# A nanobody against brefeldin A-inhibited guanine nucleotide-exchange protein 1

Target sequence: MYMDESRKDAWEEVQRRLLNVCREALSYFLTLTSESHREAWTSLLLLFLTKVLKISDDRFKAHASFYYPLLCEIMQFELIPELRAVLRRFFLRIGVVFQISQPADQEEDVAKQ

Starting nanobody sequence: QVQLVESGGGLVQPGGSLRLSCVDSRSISRYVAMNWYRQAPGKERELVAALFKLGTTNYADSVKGRFTISRDNAKNTVYLQMRDLKPEDTAVYYCNLQGKKPGGDDPWGQGTQVTVSS

Computed backbone of the complex, before any changes:
Amino acid sequence: MYMDESRKDAWEEVQRRLLNVCREALSYFLTLTSESHREAWTSLLLLFLTKVLKISDDRFKAHASFYYPLLCEIMQFELIPELRAVLRRFFLRIGVVFQISQPADQEEDVAKQ
Amino acid sequence: QVQLVESGGGLVQPGGSLRLSCVDSRSISRYVAMNWYRQAPGKERELVAALFKLGTTNYADSVKGRFTISRDNAKNTVYLQMRDLKPEDTAVYYCNLQGKKPGGDDPWGQGTQVTVSS
């Protein structure tokens, strides 16, 4: 009948686990050396990153410090356009939730194409 | 041709320390990841430690707190400092440097043997 506190806690735990799984997927992606493995994981990363981009600002802000260094490292690799576009949306959102203006950083990321 | 040279392996007693070195003749600035792998006889090669271009590190759970990866840009050298060595650390250790392109010309060294035995 009502959404009780245990269901709210369970939903929060699901979101926390999604954010942790996505962080682990990003970390694992950085360790891959095989082109076929990177292609396979790119599809999974796009799925996870897209879901993480839909979470609330408060939760995104709480986890952004775990993501930011990994995303910066991933941007050093040559990436397909779809993955680079999703990562750019993450950096833009980090700027919004922390109220940071970074036009030079975003121009640098685009120029790495 | 590109050639990586690993060194610093040897025979050491349990609890001992070794520092492995990996030297590249070219500028390290072209690489986005610097990795140490190891392979024991009859086992698959496993990632031990990674150092990424901007300073992020990653360690296998079995070596966390005991091993430290680092680099010296002026010497084009990557290090693996190993402390509190255990018999299960016995393996050939390989250095691998990754460029921006996946599956590109990512050099591997010939490996250096580490043996931990009393």
């Amino acid at each position: 009948m009502y959404m009780d506190e245990s269901r709210k806690d369970a939903w929060e735990e699901v979101q926390r686990r999604l954010l942790n799984v996505c962080r682990e997927a990003l970390s694992y992606f950085l360790t891959l050396t095989s082109e076929s493995h990177r292609e396979a994981w790119t599809s999974l990363l796009l799925l996870f990153l897209t879901k993480v981009l839909k979470i609330s600002d408060d939760r995104f802000k709480a986890h952004a410090s775990f993501y930011y260094p990994l995303l910066c490292e991933i941007m050093q690799f040559e990436l397909i356009p779809e993955l680079r576009a999703v990562l750019r949306r993450f950096f833009l959102r980090i700027g919004v939730v922390f109220q940071i203006s970074q036009p030079a950083d975003q121009e640098e990321d685009v120029a790495k194409q | 041709q590109v050639q990586l040279v690993e060194s610093g392996g040897g025979l050491v007693q349990p609890g001992g320390s070794l520092r492995l070195s990996c030297v590249d003749s070219r500028s390290i600035s072209r690489y986005v990841a610097m990795n140490w792998y190891r392979q024991a006889p009859g086992k698959e090669r496993e990632l031990v430690a990674a150092l990424f271009k901007l300073g992020t590190t990653n360690y296998a759970d079995s070596v966390k707190g005991r091993f430290t990866i680092s680099r010296d840009n002026a010497k084009n050298t990557v290090y693996l400092q190993m402390r509190d060595l255990k018999p299960e650390d016995t393996a050939v250790y390989y250095c691998n440097l990754q460029g921006k392109k996946p599956g590109g010309d990512d050099p591997w060294g010939q490996g250096t043997q580490v043996t931990v035995s009393s």

The site on the target, a segment of brefeldin A-inhibited guanine nucleotide-exchange protein 1, spanned two helices and the loops following them. On one helix, target E73 received hydrogen bonds from the backbone of binder residues 53 to 56 in CDR2, while binder V32 in CDR1 rested against target Q76 and F77. Near the end of the other, binder framework residue L47 and CDR2 residue F52 met target T31 and L30, respectively. CDR3 reached both sides, touching target T33 and E78.

Residues are numbered sequentially along each chain, without an antibody numbering scheme. All structures and binding outcomes here were predicted, and none was measured. Each candidate was made from the running best, initially the starting design.

## The CDR2 turn and the CDR3 loop

Carrying L54->I and P102->F, the first candidate was predicted to bind more weakly than the running best. In CDR2, isoleucine kept the leucine's packing against target C72, E73 and Q76, along with its backbone hydrogen bond. In CDR3, proline had touched only target R38, whereas phenylalanine also reached F29, F77 and L79. These broader contacts did not explain the decline, and neither substitution could be singled out.

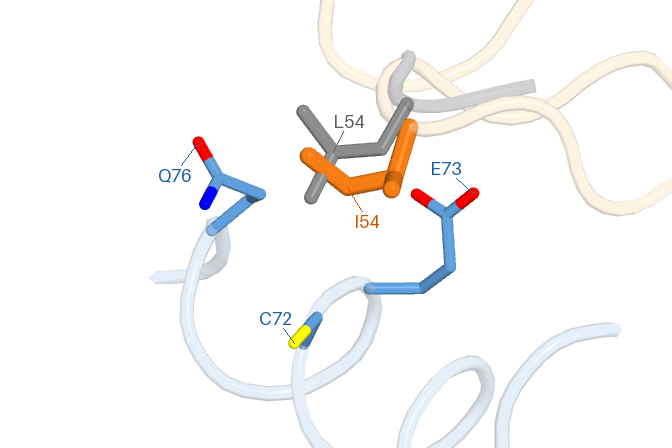
Binder L54->I is shown beside target C72, E73 and Q76, with the old side chain gray, the new one orange and target residues blue. Only one of the repeated predictions is pictured each time, with dashes for its possible hydrogen bonds; the discussion ignores those that don't recur across predictions.

The CDR3 pair Q98->P and P102->T came out looser than the running best in prediction. Binder Q98 had hydrogen-bonded to the backbone of target L32 and leaned on T33; proline, which has no hydrogen to donate, made no lasting contact. Binder T102 exchanged the contact with target R38 for packing on T33 and a backbone bond to E35, apparently too little compensation.

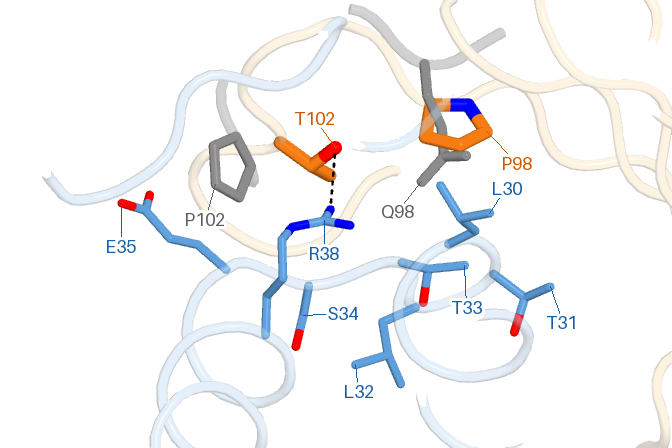
Binder Q98->P and P102->T are shown with target L30 through E35 and R38.

Binding was evaluated for G103->D in CDR3, which was predicted neither to help nor to hurt. The glycine's backbone bond to target T33 disappeared, and aspartate found no stable partner. That bond therefore seemed dispensable, but with nothing gained the substitution was not kept.

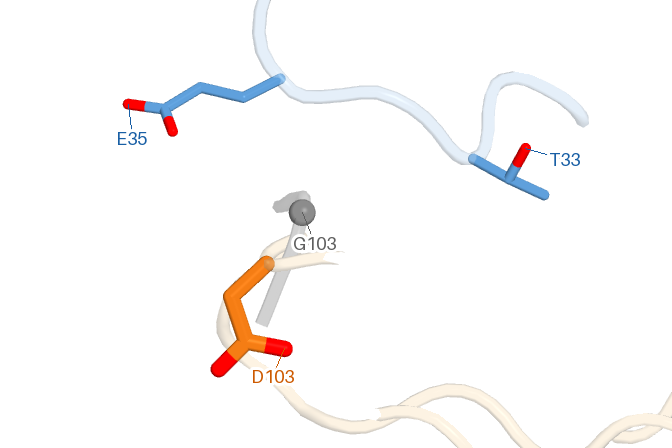
Binder G103->D is shown near target T33 and E35.

With L54->F and T56->F in CDR2, the binder was expected to be far weaker than the running best, and it could not be placed reliably on the target. Both original residues had packed against target E73, and T56 had also offered it a side-chain hydrogen bond. Phenylalanine cannot supply that bond, and two rings may have crowded the turn.

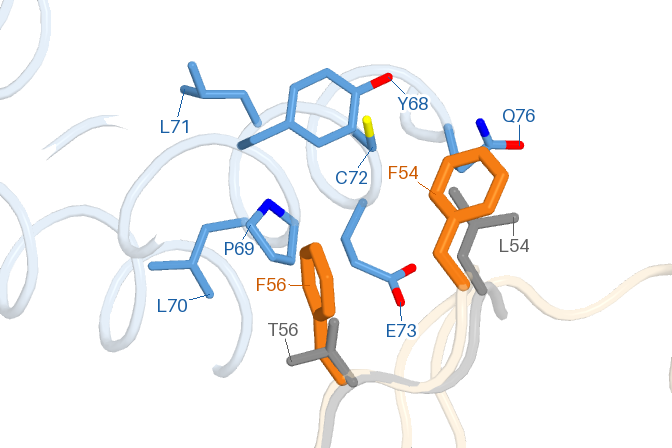
Binder L54->F and T56->F are laid onto the starting pose, with target Y68 through E73 and Q76.

The CDR2 substitution K53->R was about level with the running best in predicted binding. Arginine preserved the backbone bond to target E73 and added both packing and a hydrogen bond at Q76. The extra contacts brought no evident benefit, so lysine stayed.

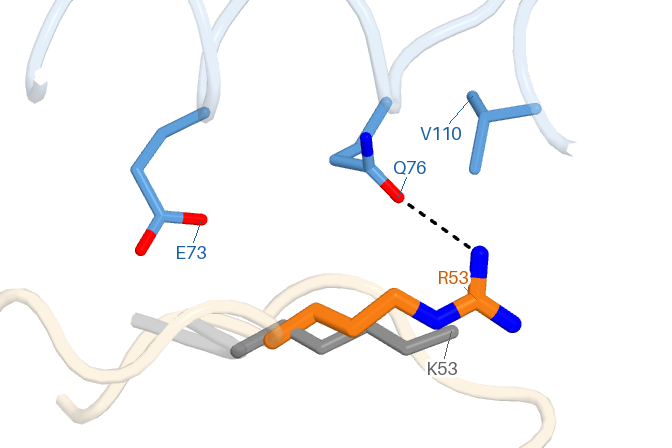
Binder K53->R is shown with target E73, Q76 and V110.

When G103->F was evaluated, it hurt predicted binding severely and left the binder's placement uncertain. Loss of the glycine's bond to target T33 was an unlikely sole cause, since aspartate had lost it harmlessly. The large ring may have been hard to accommodate with CDR3 arranged as it was in the starting design.

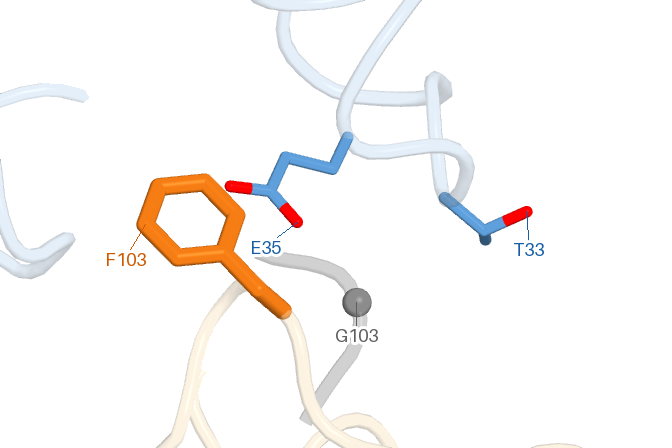
Binder G103->F is laid onto the starting pose near target T33 and E35.

## Around target E73 and E78

Bearing T56->N, the binder was computed to be much weaker than the running best. Threonine had packed against target E73 and bonded to it through both backbone and hydroxyl, whereas this candidate yielded no dependable complex. Asparagine can also donate hydrogen bonds, but its donor lies farther from the backbone, which suggested that geometry mattered as well as polarity.

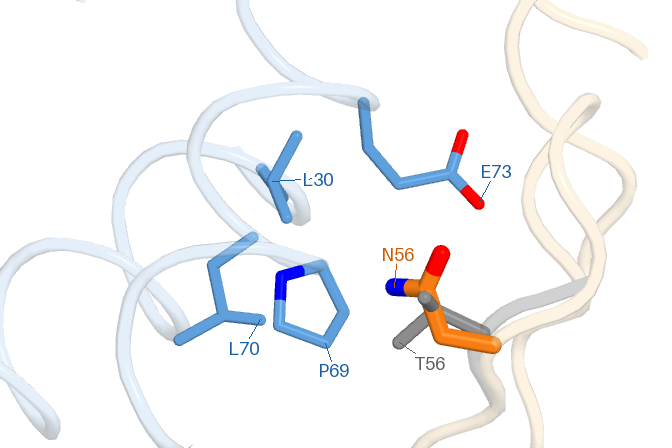
Binder T56->N is laid onto the starting pose among target L30, P69, L70 and E73.

For G55->K with K101->F, the prediction was far looser binding, with no well-defined arrangement of the partners. Binder G55 had given a backbone bond to target E73, and K101 in CDR3 had lain against target E78. The CDR2 turn may need glycine's conformational freedom, or the acidic E78 may favor a positive neighbor; this candidate could not separate the two possibilities.

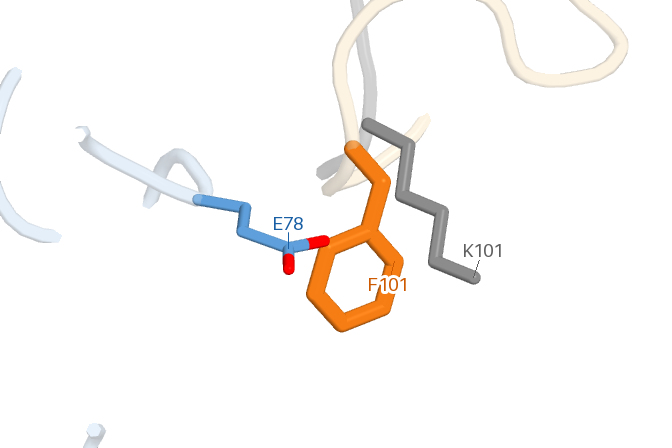
Binder K101->F is laid onto the starting pose beside target E78.

Evaluated together, V32->S and K100->Y greatly reduced predicted binding and gave no trustworthy pose. Serine offered less nonpolar surface than the valine that had covered target Q76 and F77. Binder K100 had bonded to target E78 backbone to backbone, a link that tyrosine could in principle keep unless it reshaped CDR3. Either substitution could have been responsible.

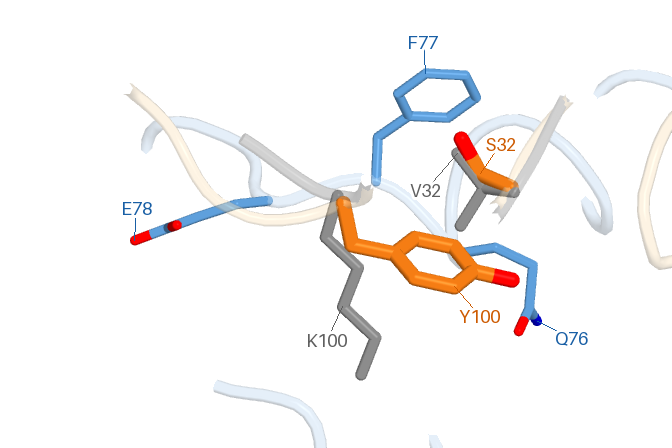
Binder V32->S and K100->Y are laid onto the starting pose with target Q76, F77 and E78.

Carrying L54->K alone, the binder was predicted to be far weaker than the running best, and its position on the target was unresolved. A positive charge might seem a natural partner for target E73, but leucine had provided compact nonpolar packing across C72, E73 and Q76. A flexible, charged side chain was probably a poor replacement on that surface.

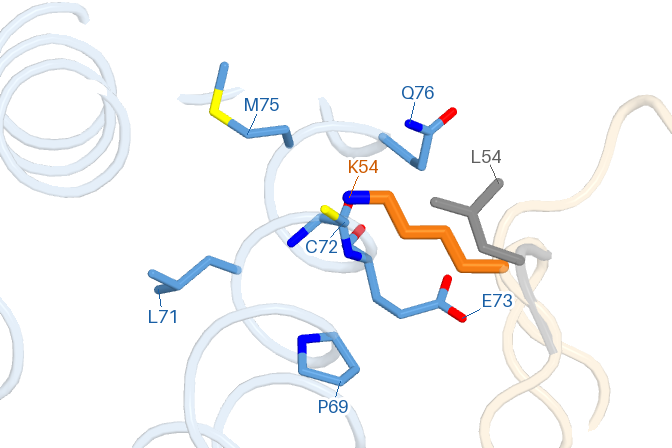
Binder L54->K is laid onto the starting pose near target residues including C72, E73 and Q76.

T56->S was essentially indistinguishable from the running best in modelled binding. Serine retained the packing and both hydrogen bonds at target E73. Set beside the asparagine result, this implied that a hydroxyl close to the backbone was the useful feature and that threonine's methyl group added little. The running best kept threonine.

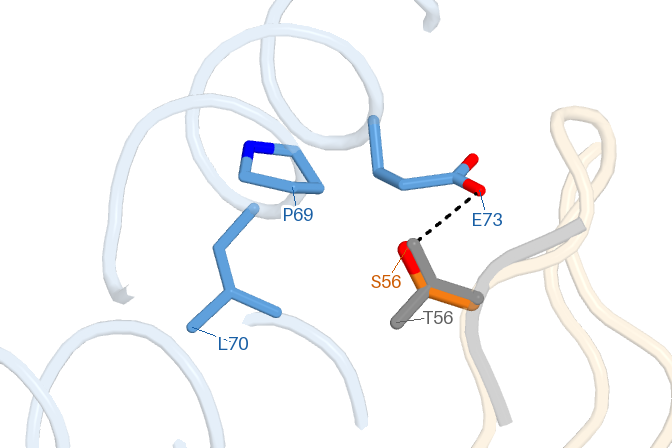
Binder T56->S is shown with target P69, L70 and E73.

Binding was computed for T56->H with K101->N, which impaired it greatly and left no credible pose. Histidine put a ring in place of the hydroxyl that had bonded to target E73, and asparagine removed the long, positive side chain beside target E78. The result fitted a need for a small hydroxyl at binder position 56, although it did not isolate that effect.

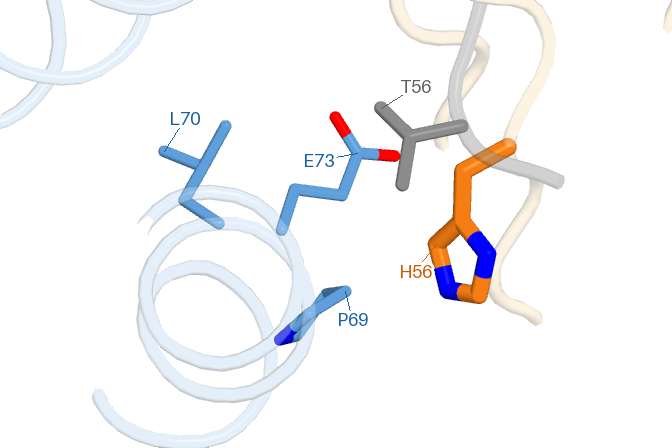
Binder T56->H is shown with target P69, L70 and E73.

With L54->H and P102->I, the binder was expected to be weaker than the running best. Histidine kept the leucine's contacts and added a hydrogen bond to target Q76, while isoleucine touched target S34 and F77 as well as R38. Binder K101, however, lost its packing against target E78. Every candidate that replaced P102 had fared worse, so its rigidity may have helped shape CDR3, though it was never changed alone.

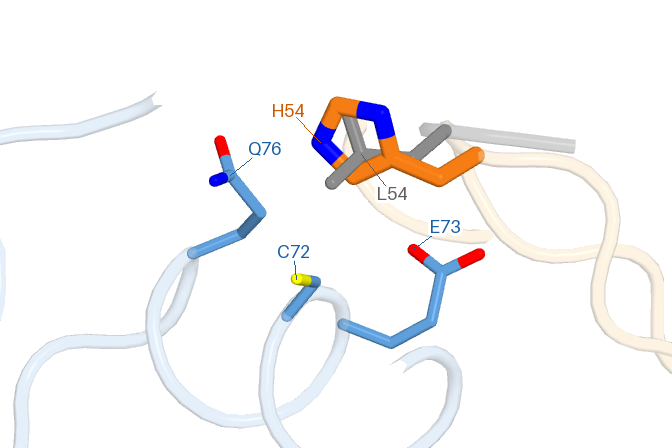
Binder L54->H is shown against target C72, E73 and Q76.

L54->G gave much looser predicted binding than the running best, with no reliable placement of the binder. Glycine retained a backbone able to bond to target E73 but had no side chain to cover C72, E73 and Q76. As with lysine, the loss of leucine's packing was a likely cause, perhaps compounded here by a more flexible turn.

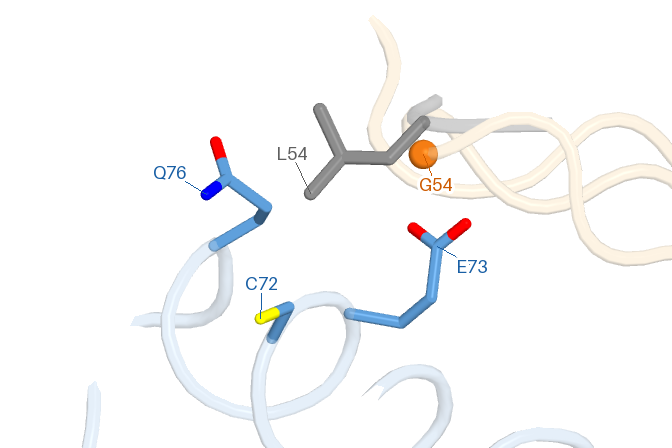
Binder L54->G is laid onto the starting pose beside target C72, E73 and Q76.

## The surface around target L30

Binding was evaluated for A33->L in CDR1, which was predicted to improve it. Alanine had only grazed target F77, whereas the longer leucine packed against T31. Elsewhere, binder L47 gained contact with target Y28, binder F52 reached target T31, and binder N58 formed a hydrogen bond to target S27. The added nonpolar bulk seemed to seat the binder more fully against this helix, and the candidate became the running best.

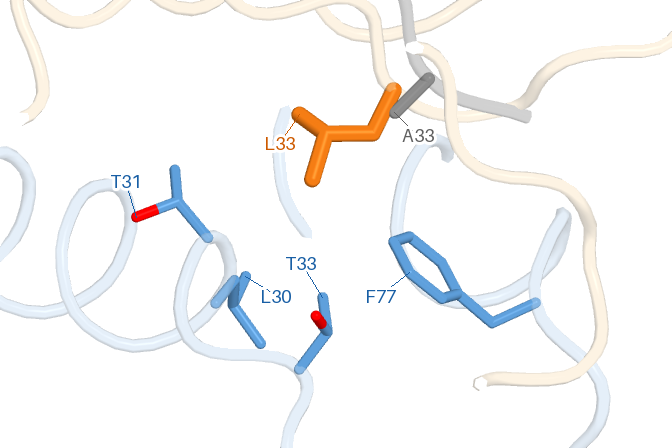
Binder A33->L is shown with target L30, T31, T33 and F77.

Carrying Q98->R and G103->F in addition to L33, the binder was predicted to be stronger than the running best, and both substitutions were kept. Glutamine had rested on target T33, whereas arginine hydrogen-bonded to the backbone of F29 and L30. Carbonyls exposed at the end of a helix generally suit such a positive donor. Binder G103 had by then no persistent contact, and phenylalanine found one on target L32.

The pose also shifted: binder L33 and L47 moved from target T31 onto L30, with L47 also leaving target Y28, and binder F52 gained target L26. G103->F alone had been very unfavorable in the starting design, so its effect apparently depended on L33, R98 or the altered pose. The gain could not be assigned to either new substitution separately.

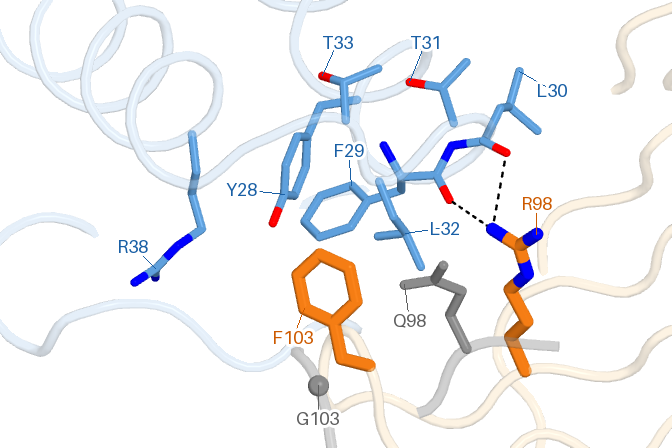
Binder Q98->R and G103->F are shown with target Y28 through T33 and R38.

For L33->Q in CDR1 with G99->N in CDR3, predicted binding was far looser than that of the running best. Glutamine merely brushed target L30 and F77 where leucine had packed on L30, and asparagine lost the glycine's faint contact with F77. As the pose shifted, binder L47 and N58 left target L30, and binder F52 left target L26. Binder R98 gained contacts with target T33 and the L32 backbone but came close to the like charge of target R38. Disruption of the nonpolar cluster was a plausible cause, although replacing the glycine may also have strained CDR3.

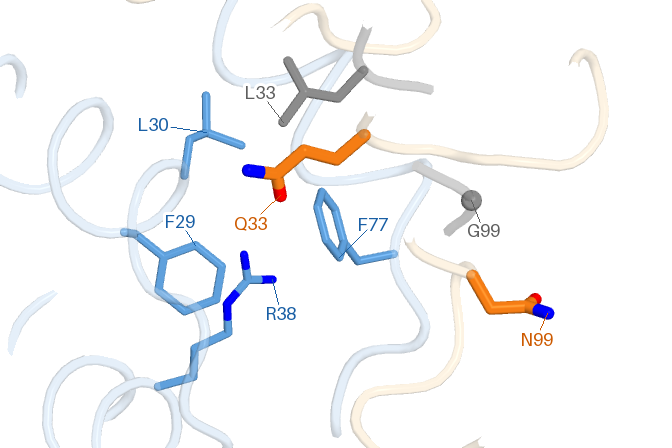
Binder L33->Q and G99->N are shown with target F29, L30, R38 and F77.

## The interface as a whole

The best design overall carried A33->L, Q98->R and G103->F. It was predicted to bind far better than the starting design, and its interface was modelled with confidence.

Final nanobody sequence: QVQLVESGGGLVQPGGSLRLSCVDSRSISRYVLMNWYRQAPGKERELVAALFKLGTTNYADSVKGRFTISRDNAKNTVYLQMRDLKPEDTAVYYCNLRGKKPFGDDPWGQGTQVTVSS

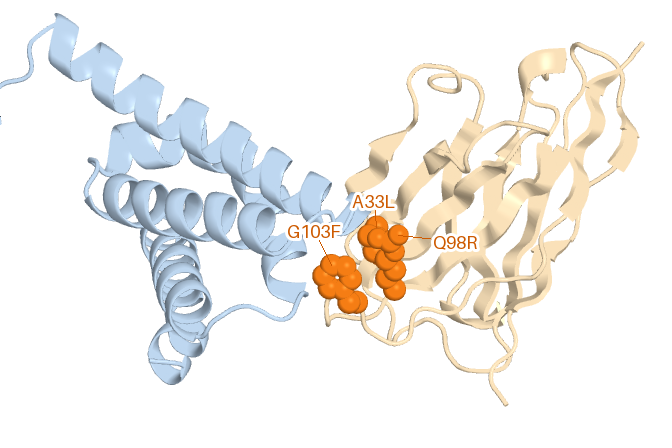
The final complex is shown with the target pale blue, the binder pale orange and the side chains from A33->L, Q98->R and G103->F as orange spheres.

At target E73, the predictions favored a CDR2 turn that supplied backbone hydrogen bonds from binder positions 53 to 56, with leucine at 54 and a small hydroxyl side chain, threonine or serine, at 56. Either lysine or arginine served at 53. They disfavored lysine or glycine at 54 and asparagine at 56, and rings at either position appeared only in poorer candidates. Binder G55 and P102, along with V32, K100 and K101 against target Q76 to E78, seemed best left alone, though that evidence came only from paired substitutions.

Around target L30, the predictions favored close packing by binder L33, L47, F52 and N58, with a substantial nonpolar side chain at 33. In that setting they also favored arginine at 98, bonding to the helix end, together with phenylalanine at 103 against target L32. They argued against introducing that ring by itself into the starting design, and against treating extra contacts as a gain in themselves.